Biochemist: The target is UPF0102 protein CO145_01405, from Bacteria candidate phyla.

Its sequence is: MDTKKVGNFGERIAEKYLKDKGYQILDKNYSFRIPGNPQKGEIDIVAKKSDIISFIEVKTLLEGGSPSLISPEEKVNFGKQRKLVRTAESWLMTKRIPLNSKWQIDVISVRMTQGKAKISHFENAIPY

The starting minibinder is: DLLRALFNTPQDGEPPRIAIFFDEDDELIGAFIIFDDDDDDDDPEIRRLARELARRFLELWRSDRAGFERRLRRARDRGFDIFIIRQ

The predicted pose of the binder on its target:
Amino acid sequence: MDTKKVGNFGERIAEKYLKDKGYQILDKNYSFRIPGNPQKGEIDIVAKKSDIISFIEVKTLLEGGSPSLISPEEKVNFGKQRKLVRTAESWLMTKRIPLNSKWQIDVISVRMTQGKAKISHFENAIPY
Amino acid sequence: DLLRALFNTPQDGEPPRIAIFFDEDDELIGAFIIFDDDDDDDDPEIRRLARELARRFLELWRSDRAGFERRLRRARDRGFDIFIIRQ
Repeated sequence: MDTKKVGNFGERIAEKYLKDKGYQILDKNYSFRIPGNPQKGEIDIVAKKSDIISFIEVKTLLEGGSPSLISPEEKVNFGKQRKLVRTAESWLMTKRIPLNSKWQIDVISVRMTQGKAKISHFENAIPY
Repeated sequence: DLLRALFNTPQDGEPPRIAIFFDEDDELIGAFIIFDDDDDDDDPEIRRLARELARRFLELWRSDRAGFERRLRRARDRGFDIFIIRQ
């Protein structure tokens, strides 16, 4: 399974996980062209539960045989974090939702091995 | 059999979940037992059964499409949540 197909499947698995946990999916694969930045911001899933809007970054990992000491949320460097925050704010503004509404940025890790997919959900993993 | 063994393995009361992936040409490219933080997926027997079930789905798809459909039907009848993903 190639890397692009693996990432797509990881996002589909994360979406099912969110629905099973009672989230409402509001949007998928949202992007925002940040002024003055050659790289656009991207958010994999926007979901809502209990009046909290969660902007979700999905990290899909294939079985690599080597344990990682770095959690998926720790792999999001400062520049990526800022792009995620700005992109989330863009989404809120586009939907006319006040920026002081309850929202957070989550990471969902999907670790795929032969015959098994393990989901870990790190709520509010990226501060803003 | 494999379905009965997986269903009877304790998983905190949630129905077992299986993701089955097809590419844009309708070829099966993977089958996975889905676990989250609430599940006990460290059990060596669960890991063995998950690998065997995945292998069996792939085998049937390649050699016995009617057998594949029967296994899906049996899994649903036994309470498995089957999630089909197509490109």

Structural biologist: Every structure and outcome here is a computed prediction, not a laboratory measurement.

Biochemist: The first step is D36Q, in the binder's second strand. What happens?

Structural biologist: The variant is predicted to bind far more weakly. Binder D36 lies against target Y17, forms a salt bridge with K21 and makes a backbone hydrogen bond to K118. With glutamine, the binder cannot be placed reliably, so blaming the lost charge is only an inference. The starting sequence remains the working design.

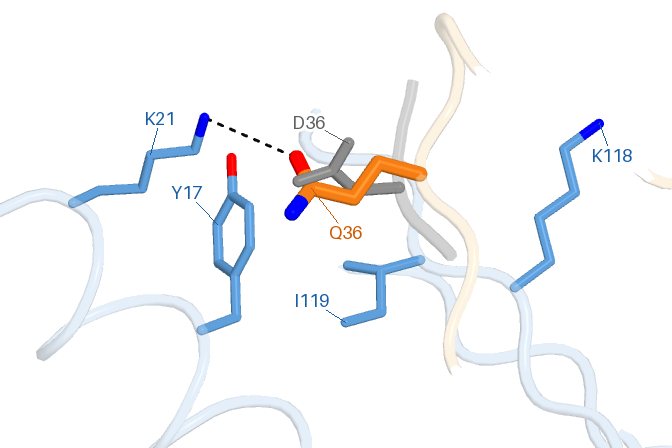
Binder replacement D36Q, with the old side chain gray, the new one orange, and target Y17, K21, K118 and I119 blue. The close-ups each come from a single predicted structure, whose polar contacts are dashed; a bond that most other predictions lack is treated as absent in the text.

Biochemist: What about D36Y at the same position?

Structural biologist: That is predicted to boost binding, and it becomes the working design. Tyrosine gives up the salt bridge to target K21, but rests against Y17, D20 and I119 and hydrogen bonds to D20. A broad ring with a polar tip seems to repay that loss and others nearby, including binder D38's salt bridge to target K21 and binder D37's hydrogen bond to target S120.

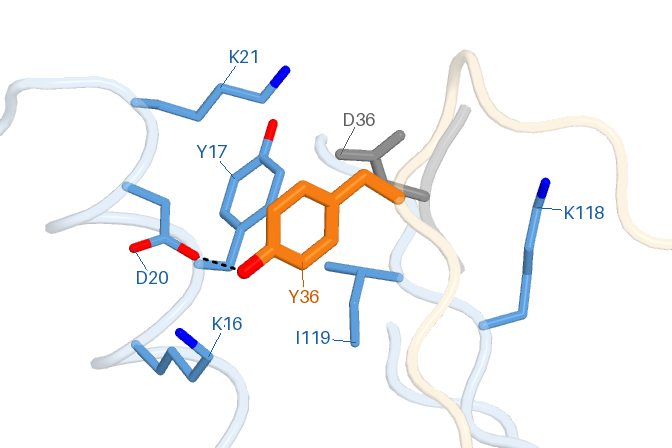
Binder D36Y among target K16, Y17, D20, K21, K118 and I119.

Biochemist: How does D37M fare, in the loop just after that strand?

Structural biologist: Predicted affinity is lower, so aspartate stays. Both residues pair their backbone with target I119. Methionine adds contact with target K118 and a backbone hydrogen bond to S120, while binder F35 loses its contact with that lysine. The new side chain may simply displace a more useful interaction.

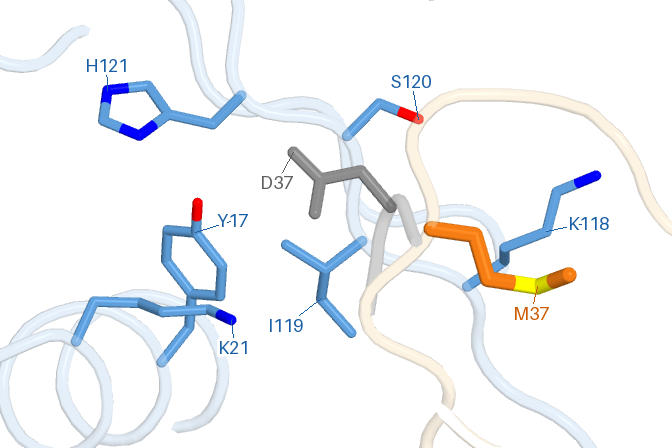
Binder D37M near target Y17, K21, K118, I119 and S120.

Biochemist: And D39E, further along the loop?

Structural biologist: This replacement is predicted to be beneficial and joins the working design. Either residue makes a backbone hydrogen bond to target K118. Glutamate keeps the negative charge and reaches a little further, but the contacts do not explain the gain.

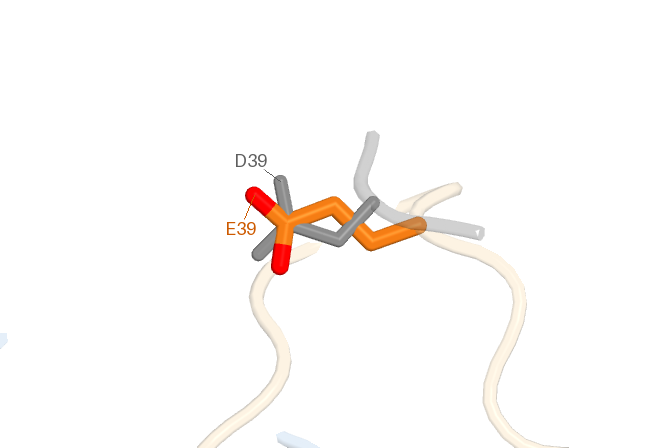
Binder D39E, with no target residue close enough to be drawn.

Biochemist: What does I85F do in the third strand?

Structural biologist: It is expected to hurt, and I85 is kept. Isoleucine sits against F9 and R12 on the target's helix, whereas phenylalanine retains only R12. Binder F32 picks up target F9, but binder F21 loses target M112. The larger, flatter side chain probably fits this hydrophobic patch less well and disturbs its neighbours.

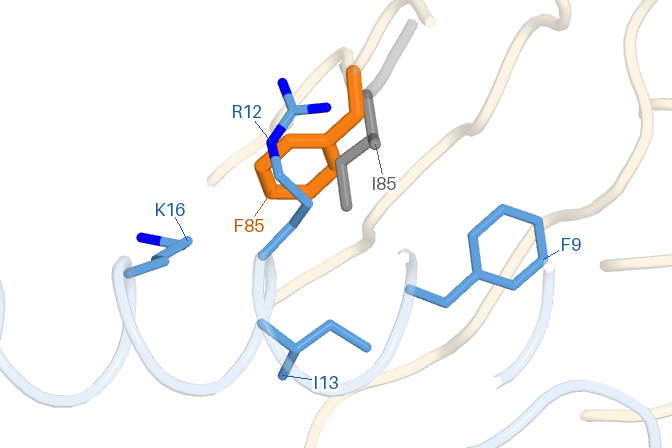
Binder I85F facing target F9, R12, I13 and K16.

Biochemist: Back in the second strand, what comes of F32N?

Structural biologist: Predicted affinity is much lower, so the working design keeps F32. Its ring covers target M112, G115 and K116, around the turn between two strands. The asparagine variant has no trustworthy modelled arrangement, but a small polar amide is presumably a poor substitute for that wide nonpolar surface.

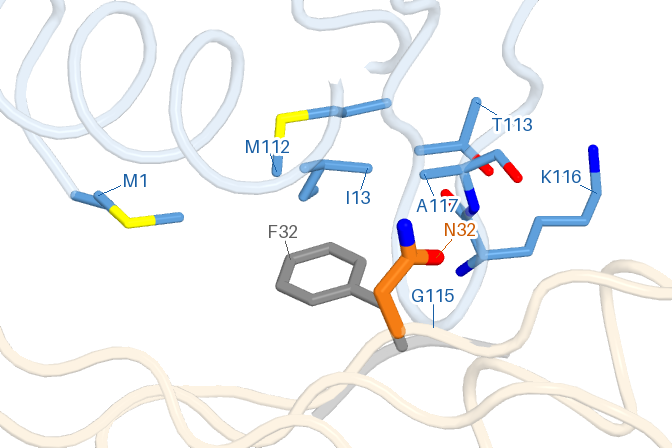
Binder F32N laid onto the earlier design's pose, with target M1, I13, M112, G115 and K116.

Biochemist: Suppose the next step is Y36L.

Structural biologist: That is predicted to be strongly deleterious, and tyrosine stays. Y36 touches target Y17, D20 and I119 and hydrogen bonds to D20, while the leucine variant's placement is too uncertain to read contacts from. Since glutamine also fares badly, neither greasiness nor polarity alone seems enough. The site may need a specific polar partnership, such as aspartate with target K21 or tyrosine with target D20.

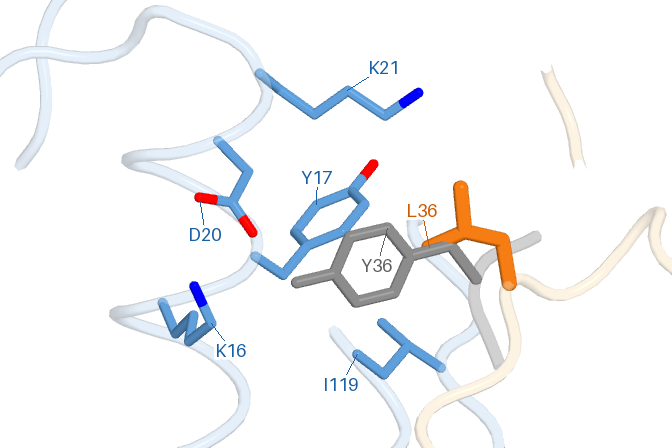
Binder Y36L beside target K16, Y17, D20, K21 and I119.

Biochemist: D37K reverses a charge in the binder's loop. What is the result?

Structural biologist: It is predicted to diminish binding and is not carried forward. In the current working design, D37 leans on target Y17, hydrogen bonds to it and forms a salt bridge with K21. Lysine keeps the backbone pairing with target I119 and touches S120, but loses those links to the helix. Taken with the methionine result, this suggests that a short acidic side chain suits these lysine-rich surroundings.

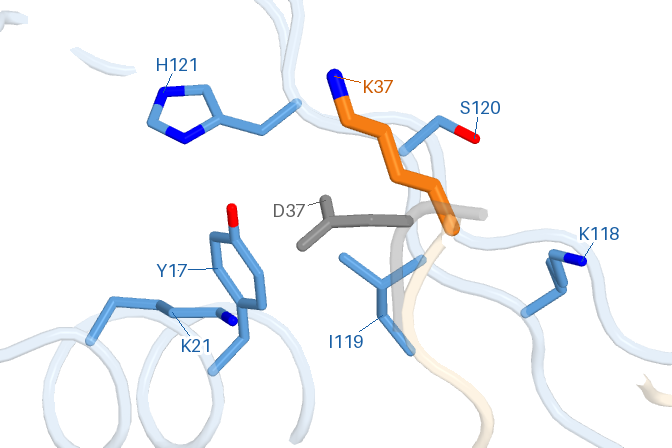
Binder D37K with target Y17, K21, K118, I119 and S120.

Biochemist: How about I33P, within the second strand?

Structural biologist: The variant is predicted to bind more weakly, so I33 remains. Its backbone hydrogen bonds to the backbones of target G115 and A117. Proline has no amide hydrogen to donate, which likely explains why the G115 bond disappears, although the A117 bond survives and the ring meets target K116. Binder D37 also loses its hold on target Y17 and K21.

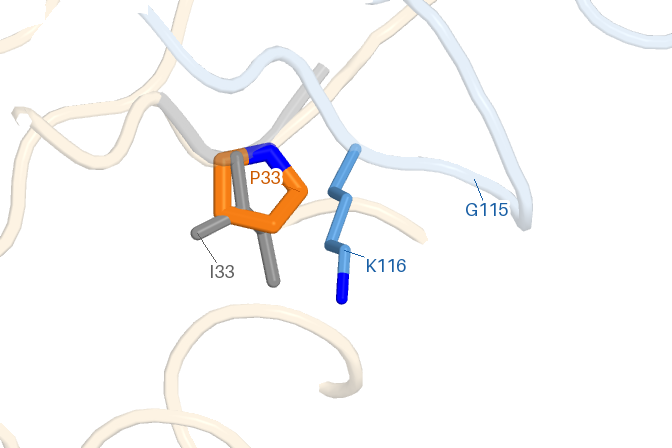
Binder I33P next to target G115 and K116.

Biochemist: What happens with F21N, in the first strand?

Structural biologist: This one is predicted to bind more tightly and becomes the working design. Phenylalanine touches target F9, I13 and M112, and asparagine only F9. Around it, binder A19 and F32 now reach target F9, and binder R47 meets target K116, while binder I29 leaves F9 and binder R86 loses a backbone hydrogen bond to target R12. Removing a bulky ring may let the neighbours settle more favorably, though the contacts shift in both directions.

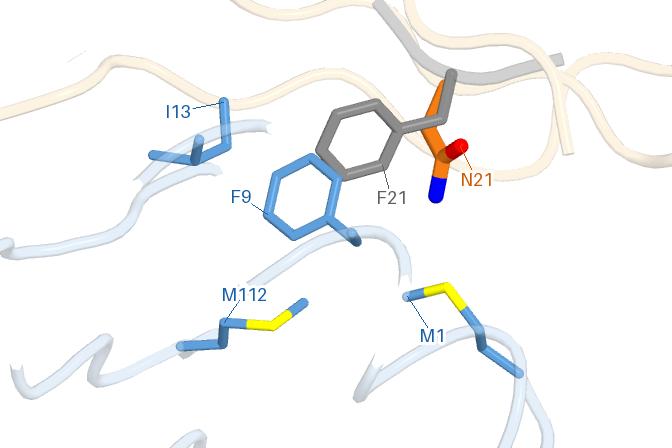
Binder F21N near target M1, F9, I13 and M112.

Biochemist: And R47E, in the binder's second helix?

Structural biologist: It is predicted to be neutral, so R47 stays. Both side chains lie against target K116, and glutamate adds a salt bridge to it, while binder A50 loses contact with that lysine. The changes may cancel, or the charge pair may be worth little in competition with water.

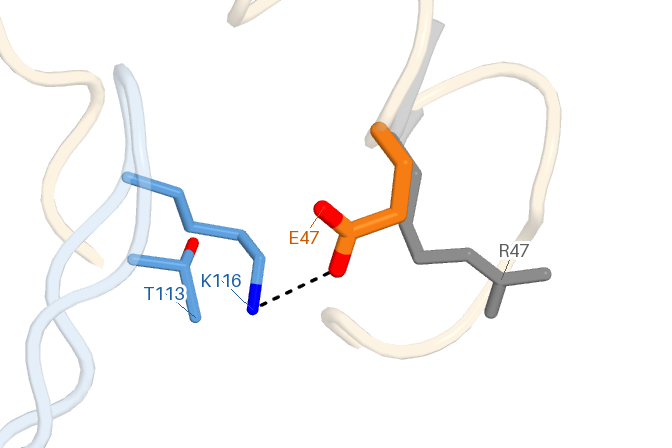
Binder R47E alongside target T113 and K116.

Biochemist: What does F35D do in the second strand?

Structural biologist: Predicted affinity is lower, and the replacement is dropped. F35 lies across target K116 and K118, whose long hydrocarbon stems can support an aromatic ring. Aspartate preserves the backbone bonds to target A117 and I119 and gains a salt bridge with K116, but loses K118. Binder D37 also parts from target Y17 and K21. The added charge pair apparently cannot cover those losses.

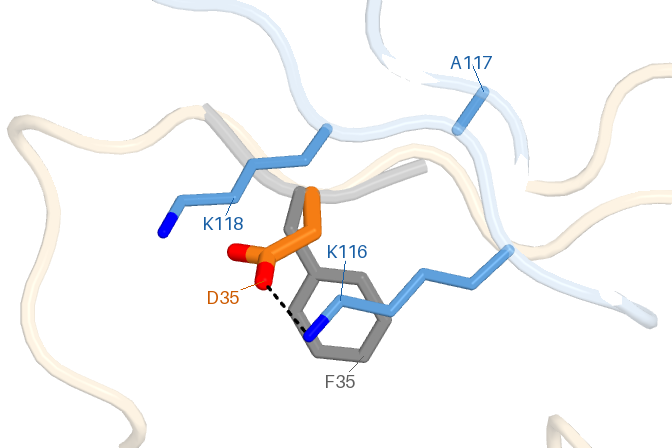
Binder F35D with target K116, A117 and K118.

Biochemist: The next step is A19F, in the first strand. How does it turn out?

Structural biologist: It is expected to hurt badly, so alanine is retained. A19 touches only target F9, whereas phenylalanine also reaches I13 and K16. Binder I34 gains contacts too, but binder F83 and I85 both lose target I13, and binder A50 loses target K116. My inference is that the ring crowds the third strand away from its place on the target's helix.

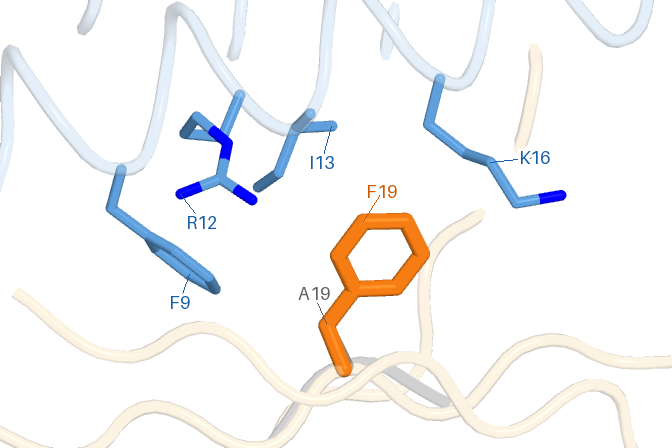
Binder A19F facing target F9, R12, I13 and K16.

Biochemist: Returning to position 35, what about F35E?

Structural biologist: That is predicted to be deleterious, and F35 stays. Glutamate keeps the contact with target K116 and the backbone bonds to A117 and I119, but no longer covers K118. Binder D37 again loses target Y17 and K21. Acids of both lengths fall short, which suggests that the ring's shape matters more here than opposite charge.

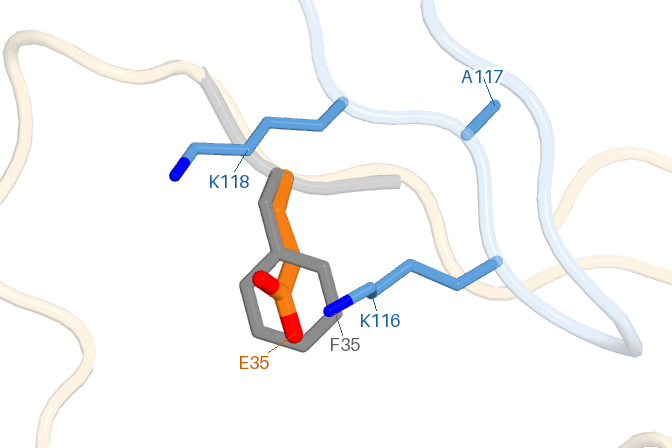
Binder F35E beside target K116, A117 and K118.

Biochemist: What follows from A50N, in the second helix?

Structural biologist: It is predicted to diminish binding sharply, so A50 is kept. Both residues touch target G115 and K116, but with asparagine, binder R47 loses target K116 and binder I29 loses target M1. There may be too little room against the target's turn for a larger polar group, although these modest shifts do not fully explain so large an effect.

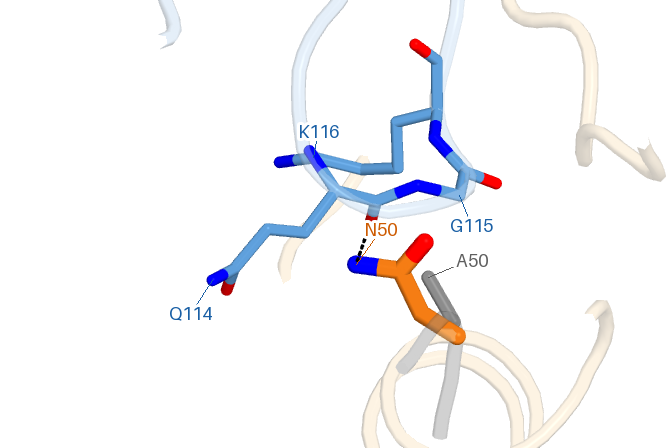
Binder A50N near target Q114, G115 and K116.

Biochemist: How does D38Q fare, in the loop after the second strand?

Structural biologist: Predicted affinity is essentially unchanged, and the working design keeps D38. Either side chain only grazes target K118, so the charge at this position probably contributes little in the present design.

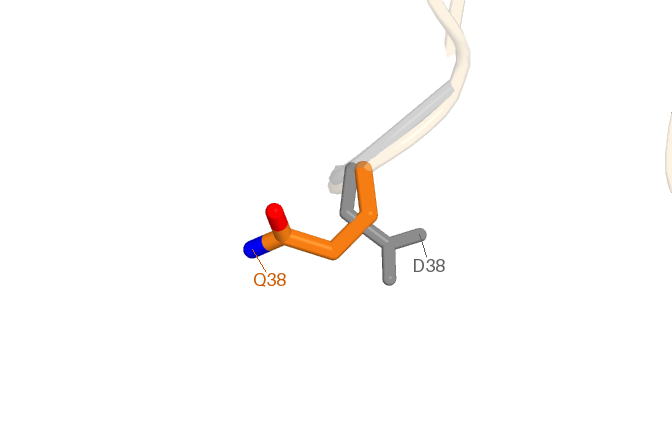
Binder D38Q, with no target residue near enough to appear.

Biochemist: And R51E, in the second helix?

Structural biologist: It is expected neither to help nor to hurt, so R51 remains. Arginine and glutamate both rest against target Q114, although binder R47 loses its contact with target K116 in the variant. An uncharged glutamine partner plausibly has little preference between the two charges.

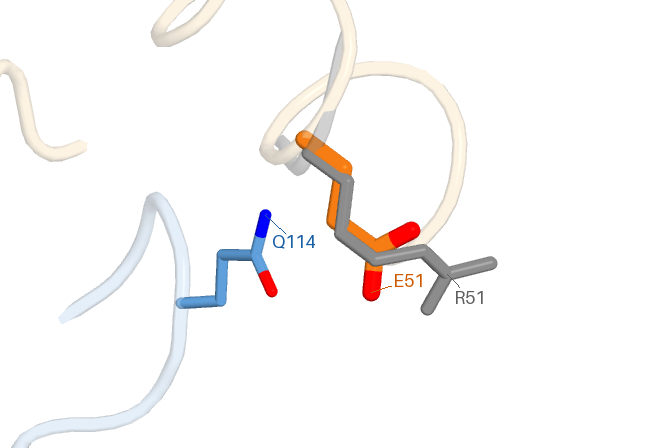
Binder R51E next to target Q114.

Biochemist: Which design comes out best overall?

Structural biologist: The one carrying D36Y, D39E and F21N. It is predicted to bind far more tightly than the starting design, and its interface is modelled with confidence.

Its sequence is: DLLRALFNTPQDGEPPRIAINFDEDDELIGAFIIFYDDEDDDDPEIRRLARELARRFLELWRSDRAGFERRLRRARDRGFDIFIIRQ

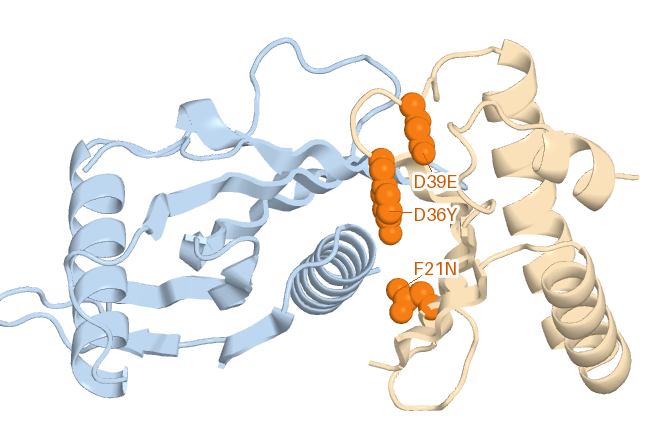
The whole final complex, with the target pale blue, the binder pale orange and the side chains that differ from the start as orange spheres.

Biochemist: So what does this target want from a binder?

Structural biologist: The predictions favor a strand that pairs with the target's backbone at G115, A117 and I119, through binder residues 33, 35 and 37. Along it they favor aromatic side chains: F32 over target F9, M112 and the turn, F35 across target K116 and K118, and Y36 against target Y17 with a hydrogen bond to D20. In the following loop they prefer aspartate at 37, near target Y17 and K21, and glutamate at 39 for reasons that remain unclear.

Against the target's helix, around F9 and I13, fit appears to count for more than bulk. The favored binder combination is a small A19, a compact N21 and a branched I85, with F83 alongside. Binder position 50, facing the target's turn, also does better as alanine than as asparagine.

The predictions argue against proline at binder position 33, phenylalanine at 19 or 85, asparagine at 32, acids at 35, glutamine or leucine at 36, and methionine or lysine at 37. The charge changes tried at 38, 47 and 51 make little difference, and a new salt bridge to target K116 is not enough to raise predicted affinity. Preserving the backbone pairing and the aromatic contacts around it comes first.